Remodelling a nanobody against a TusA-related sulfurtransferase

Our target was a bacterial TusA-related sulfurtransferase: MAVKFEQTGDGAYSLDVRGYSCPHPQMYTKKALEKMAAGDVLTLQFDNPSSGESILAMCESSGNELIDRADGSDGSTWKIQKA

Our starting binder was this nanobody, numbered sequentially along the chain: QVQLQESGGGLVAAGGSLRLSCAASGNTSSIDEIGWYRQAPGKERELVASIDTIDLLLYADSVKGRFTISRDNAKNTVYLAMASLKPEDTAVYYCAAVTNEYGPKYLTRPEEVDYWGQGTQVTVSS

This is the structural model for those sequences.
Amino acid sequence: MAVKFEQTGDGAYSLDVRGYSCPHPQMYTKKALEKMAAGDVLTLQFDNPSSGESILAMCESSGNELIDRADGSDGSTWKIQKA
Amino acid sequence: QVQLQESGGGLVAAGGSLRLSCAASGNTSSIDEIGWYRQAPGKERELVASIDTIDLLLYADSVKGRFTISRDNAKNTVYLAMASLKPEDTAVYYCAAVTNEYGPKYLTRPEEVDYWGQGTQVTVSS
Repeated sequence: MAVKFEQTGDGAYSLDVRGYSCPHPQMYTKKALEKMAAGDVLTLQFDNPSSGESILAMCESSGNELIDRADGSDGSTWKIQKA
Repeated sequence: QVQLQESGGGLVAAGGSLRLSCAASGNTSSIDEIGWYRQAPGKERELVASIDTIDLLLYADSVKGRFTISRDNAKNTVYLAMASLKPEDTAVYYCAAVTNEYGPKYLTRPEEVDYWGQGTQVTVSS
């Protein structure tokens, strides 16, 4: 199963993991951030309610910073800055 | 060692389609990421698309929605299906790979690329 990770501008990326359940949203988010340079920003979309805590914990353990979040009934859009 | 051999380049009219192939041989189990760069006349090489061992697909902004990377692990071959081609897609396309031999490397960093193919010309006529 392929997950689409796209460059959206200089130093900007998007990752859409809506429709995926644990542990895939965290796993793909971690891998995407590893490919990015320090200071780059990932816009992440996910809709599994349990994924937010695991992604936040992964950010804290890796030093990546959650710099924006929008949570709604249809899912979440977060911005994470690569450390 | 890894060897990368490209095929499928050529001349195509604008709006047309083309599929590039990259056959990998040698120590292919060491490959962490494989994908395509391109270099147009007078421009720097740019990453077009890549695929890693967990099938996370990266696309450049300029090709998203038009190009599709895929692979056939049984053949150790990576494909770039190019649709809705434009004259600005004219370039030499290079297969590129990074390995895990000396720590983590990423195709997003051209200076870290371990293996390059010889390149295949894609020309899109207007």

The structures and binding effects you will meet here were all computed, and it would take experiments to confirm them.

The first round changed D to W at position 52, in the binder's CDR2, where the aspartate formed a salt bridge with target K35. Were the binder to take this on, the predicted result would be a large loss of binding, so we kept the starting sequence as our working design. No reliable pose emerged, probably because tryptophan removed a charge partner for the lysine while adding considerable bulk.

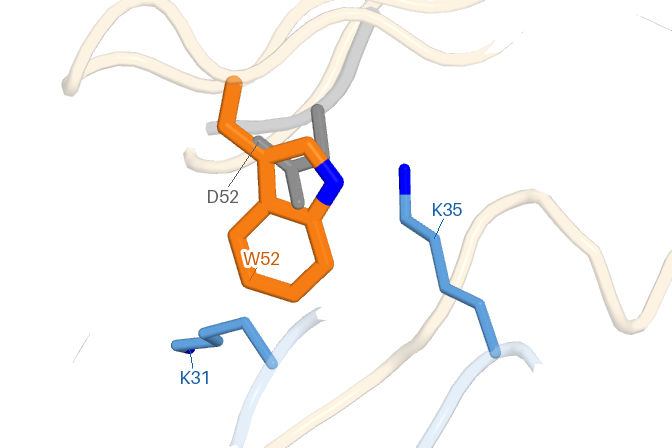
D to W at position 52, with the old side chain in gray, the new one in orange and target K31 and K35 in blue. These views use one predicted model apiece and draw its polar contacts as dashes; the discussion ignores those that don't recur across predictions.

Round two combined Y to M at position 59, Y to T at 106 and T to D at 108. Binder Y59 made backbone hydrogen bonds with target F5 and Q7. In CDR3, Y106 lay against target E34 and K35, and T108 bonded to the K35 backbone. Checked in silico, the trio looked like a major downgrade, and we dropped it. Without a dependable structure, no single replacement could be blamed.

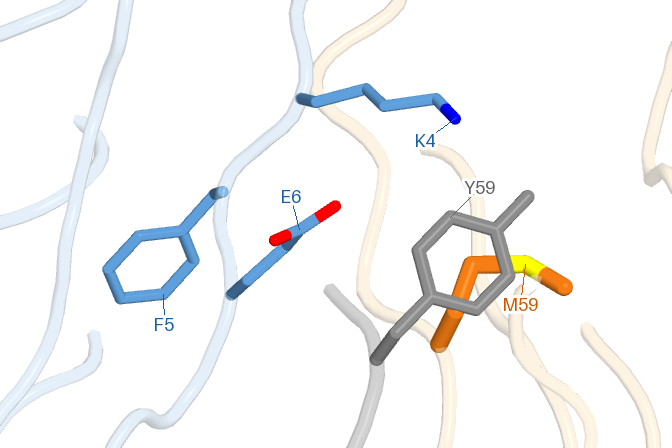
Y to M at position 59, beside target K4, F5 and E6.

Round three tried Y to F at position 106, against target E34 and K35, and R to L at 109, near the like-charged target K82. The predicted outlook was negative, and neither was kept. The binder sat differently, with F106 reaching target F5, Y28 and A32 and L109 just grazing F5. The original polar side chains may have helped set its orientation.

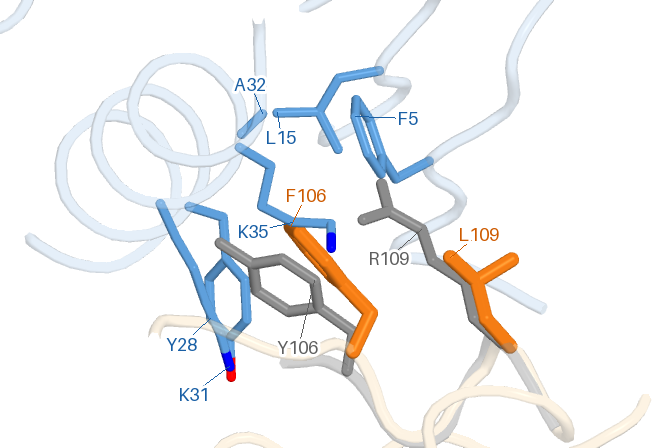
Y to F at position 106 and R to L at 109 near target F5, Y28 and K35, with the old binder laid onto the new pose.

Round four brought Y to E at position 59, whose ring rested on target E6, and T to V at 99, which had no lasting target contact. With these built in, the target was predicted to find a tighter partner, and this became the working design. E59 kept the backbone bonds but faced a like charge in target E6, V99 stayed out of steady contact, and binder D55 now touched target A2. These contacts did not readily explain the gain.

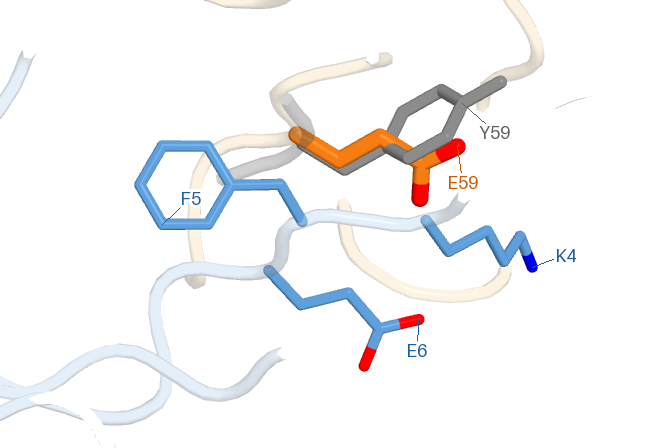
Y to E at position 59, beside target K4, F5 and E6.

Round five made E to D at position 59, beside target E6, and Y to E at 106, where tyrosine now hydrogen-bonded to target E34. The computed effect was detrimental, so we moved on without them. D59 kept the same contacts, while E106 formed salt bridges with target K31 and K35. It also lost the bond to E34 and put a like charge beside it, which may have outweighed those bridges.

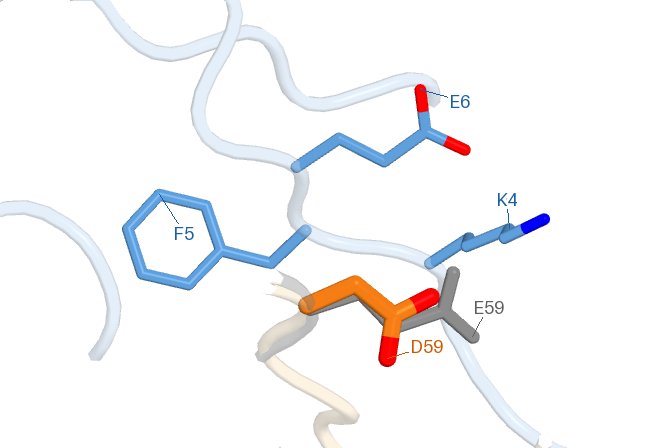
E to D at position 59, with target K4, F5 and E6.

Round six changed D to G at position 52, L to W at 57 and E to K at 59. D52 paired with target K35, while the other two bonded to the backbone of the target strand at V3, F5 and Q7. Adopting these would, by prediction, cost a great deal of binding, so we did not. The binder could not be placed with confidence, and the missing aspartate was one suspect among three.

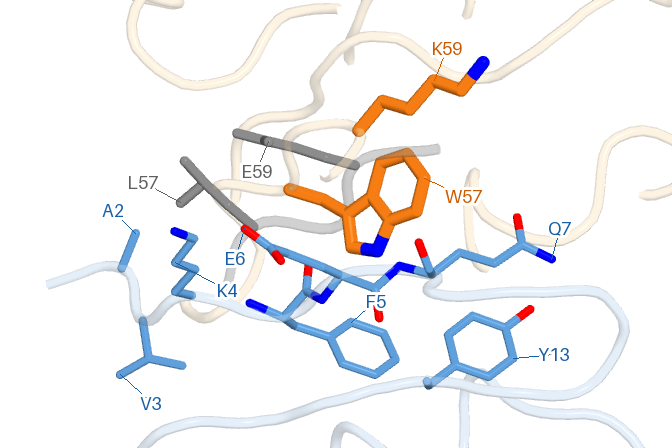
L to W at position 57 and E to K at 59, along target A2 through Q7 and Y13.

Round seven tested D to W at position 55, which touched target A2 and bonded to the V3 backbone. In silico it looked like a downgrade and was set aside. Tryptophan made the same contacts, leaving the loss unexplained.

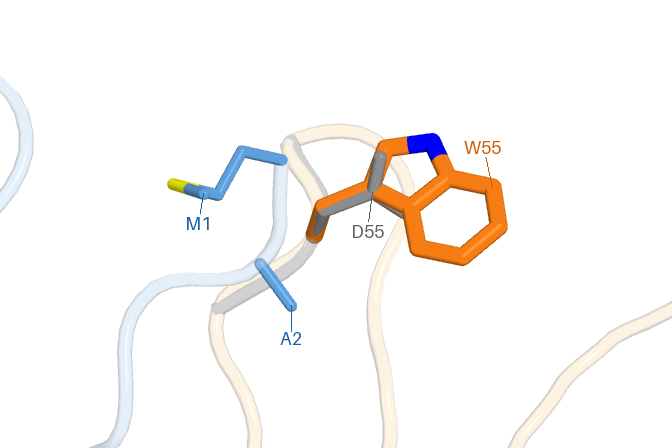
D to W at position 55, next to target M1 and A2.

Round eight paired L to Y at position 56 with E to M at 59, the neighbor of target E6. L56 nestled between the target's strand, at V3 and F5, and its helix, at Y28, K31 and A32. The modelled outlook was negative, and the working design stood. Y56 bonded to the target Y28 backbone, but binder I54 lost its hold on that residue, suggesting that the larger ring disturbed the loop.

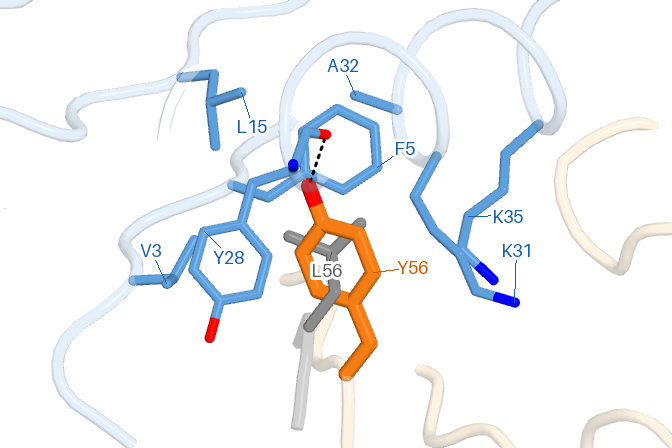
L to Y at position 56, among target V3, F5, Y28 and K31.

Round nine introduced T to D at position 108 and R to E at 109, which bonded to the backbone of target K35 and E34, respectively. The target was predicted to find this a far looser partner, and we discarded it. The pose was uncertain, but carboxylates cannot donate hydrogen bonds to backbone carbonyls, which offered a plausible reason.

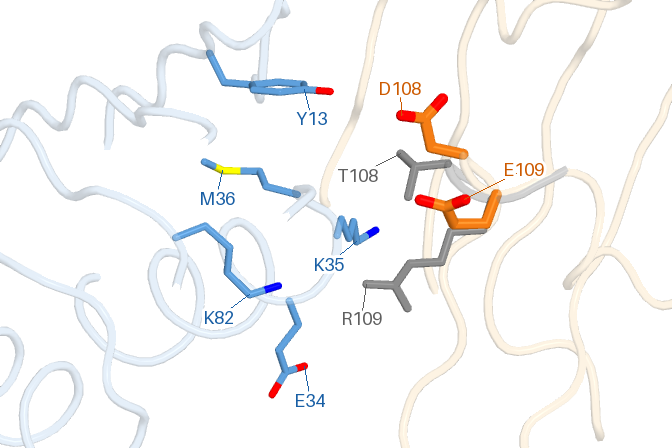
T to D at position 108 and R to E at 109, laid onto the earlier pose near target E34, K35 and K82.

Round ten changed T to V at binder position 28, which had no steady target contact, and Y to F at 106, against target E34 and K35. The computed effect was unfavorable, and both were left behind. F106 preserved the packing but lost the hydrogen bond to E34. That hinted at a role for the hydroxyl, although V28 could have contributed.

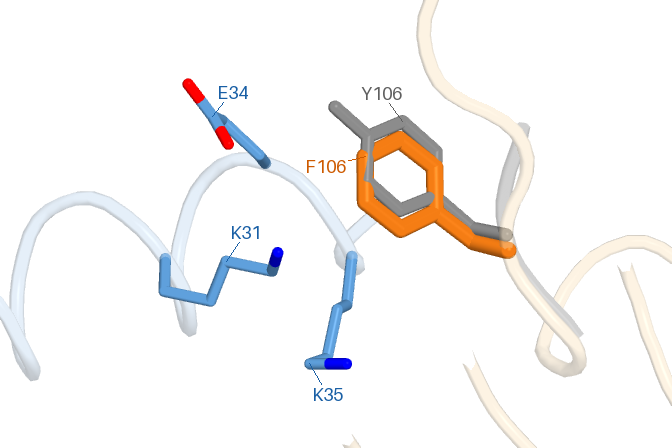
Y to F at position 106, against target K31, E34 and K35.

Round eleven combined D to Y at position 55, L to F at 58 and E to D at 101. D55 met target A2 and V3, L58 leaned on target F5 and Y13, and E101 had no regular target partner. Were the binder to accept all three, the expected result would be improved binding, so they entered the working design. Contacts at 55 and 101 were unchanged, but F58 also reached target Q7, and binder D61 gained a backbone hydrogen bond there. Fuller coverage of the strand may have helped.

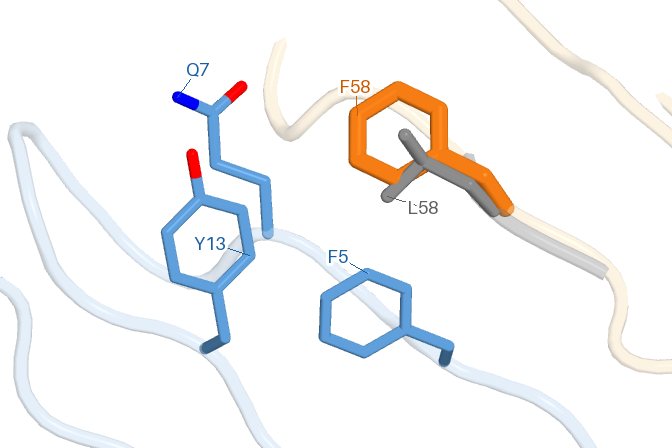
L to F at position 58, with target F5, Q7 and Y13.

Round twelve tried D to P at position 52, whose aspartate then bridged target K31 and K35. Checked computationally, it looked like a severe downgrade and went no further. No trustworthy pose was found, and proline probably both removed the charge pairing and constrained the loop.

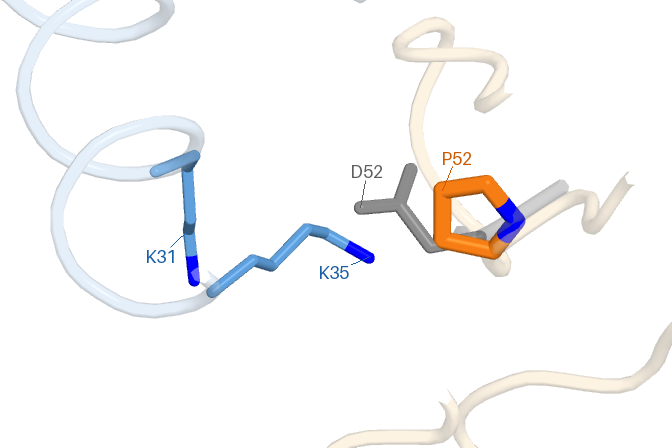
D to P at position 52, near target K31 and K35.

Round thirteen made E to Y at position 59, where glutamate formed a salt bridge with target K4 but sat close to target E6. The predicted outlook was positive, and we carried it forward. The restored tyrosine kept the backbone bonds and lay across K4 and E6, presumably trading repulsion for packing, while binder K64 gained a bond to the target Q7 backbone. Perhaps, then, round four had owed its gain to V99, though the background had since changed.

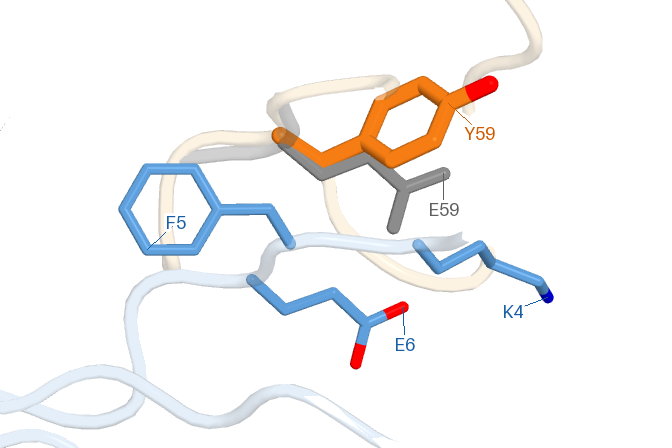
E to Y at position 59, beside target K4, F5 and E6.

Round fourteen changed L to D at position 56, between the target's strand and helix, and Y to L at 59, over target K4 and E6. So engineered, the binder was predicted to be a much looser partner, and we passed on it. No pose was convincing, but burying a charge beside target V3 and F5 was likely costly.

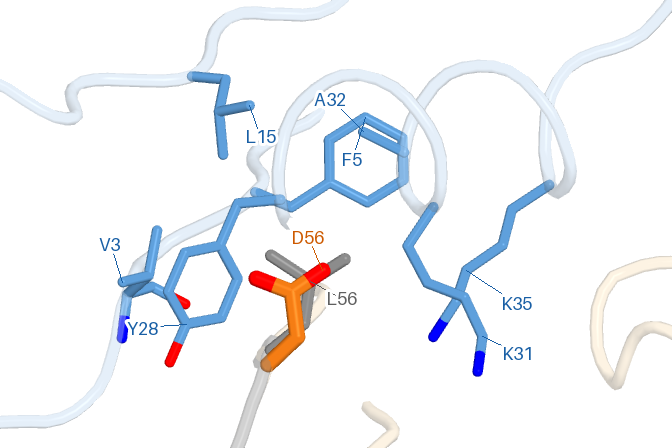
L to D at position 56, laid onto the earlier pose among target V3, F5, Y28 and A32.

Round fifteen took Y to V at position 55, by target A2 and V3, and Y to W at 106, by target E34 and K35. The modelled effect was strongly detrimental, and neither stayed. V55 lost the backbone bond to V3, while W106 reached target K31 and bonded to the E34 backbone. A frayed strand pairing or an oversized ring could have been responsible.

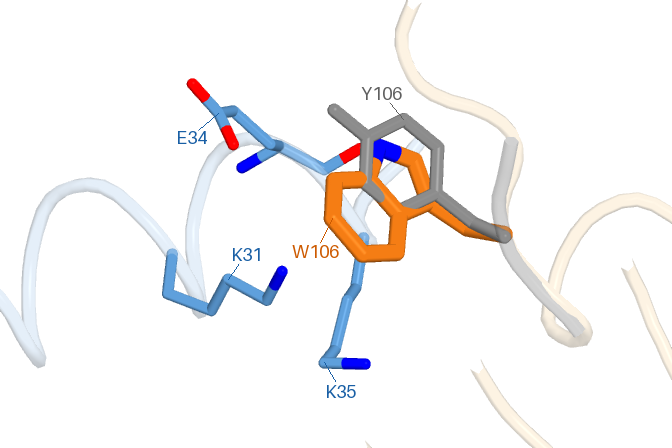
Y to W at position 106, against target K31, E34 and K35.

Round sixteen tried L to F at position 56, in the pocket between strand and helix, and Y to T at 59, over target K4 and E6. Taking these on would bring a large predicted loss, so the working design held. F56 additionally reached target L15, but T59 kept only its backbone bonds, and binder D52 switched from target K35 to K31. Crowding, lost packing or both may have mattered.

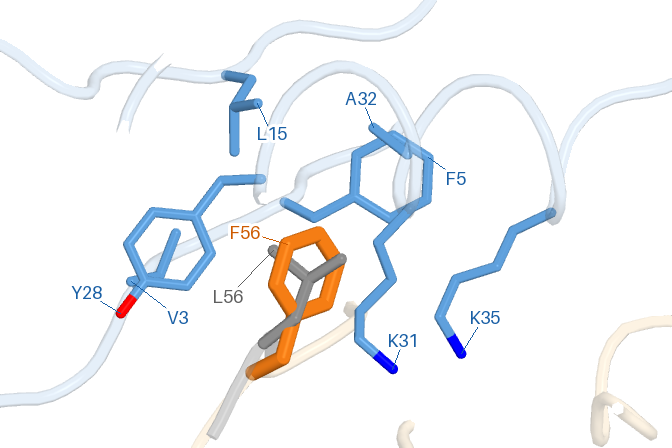
L to F at position 56, among target F5, L15, Y28 and K35.

Round seventeen made Y to D at position 55, which touched target A2, and F to L at 58, which covered target F5, Q7 and Y13. In silico this looked like a steep downgrade, and both rings stayed. D55 no longer rested on A2, and both L58 and binder D61 lost interactions with Q7. Since D101 remained, one or both rings probably accounted for the gain in round eleven.

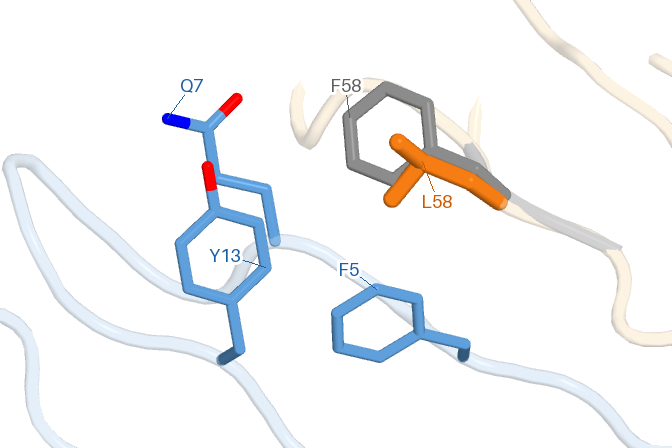
F to L at position 58, with target F5, Q7 and Y13.

Round eighteen paired F to L at position 58, on that same patch, with T to G at 108, which bonded to the target K35 backbone. The computed outlook was strongly negative, and we kept neither. There was no reliable structure to inspect, but weakening CDR2 packing and a CDR3 anchor together was a plausible cause.

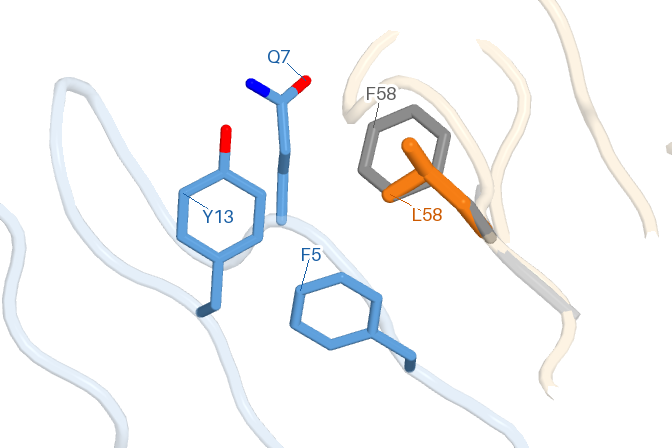
F to L at position 58, near target F5, Q7 and Y13.

The best design therefore came from round thirteen. It differed from the start by Y55, F58, V99 and D101, and was predicted to bind far better, with a confidently modelled interface: QVQLQESGGGLVAAGGSLRLSCAASGNTSSIDEIGWYRQAPGKERELVASIDTIYLLFYADSVKGRFTISRDNAKNTVYLAMASLKPEDTAVYYCAAVVNDYGPKYLTRPEEVDYWGQGTQVTVSS

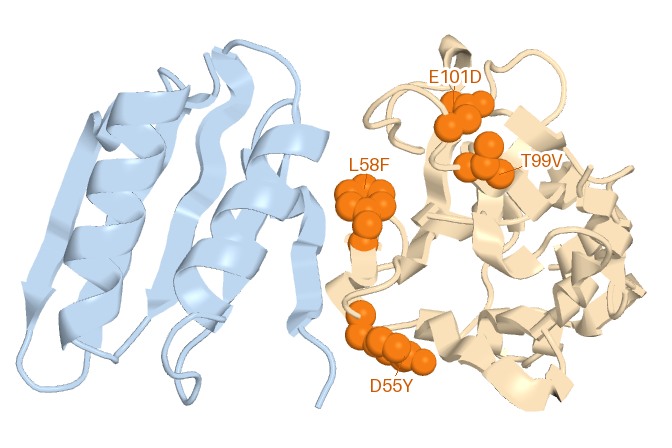
The whole final complex, with the target pale blue, the binder pale orange and side chains that differ from the start as orange spheres.

So what did this target want? The predictions favored a CDR2 whose backbone, at positions 55, 57 and 59, paired with the target strand from V3 to Q7. They favored leucine at 56 in the pocket between strand and helix, with aromatic Y55, F58 and Y59 around it, although of those three only Y59 was tested alone. Facing the helix, they favored aspartate at binder position 52, joining binder E33 against target K35, along with tyrosine at 106 and hydrogen-bond donors at 108 and 109.

They argued against giving up D52 or placing tryptophan at 55 and, on the evidence of combined replacements, against charge or extra bulk at 56 and acidic residues at 106, 108 and 109. An added contact or salt bridge was no guarantee of better predicted binding.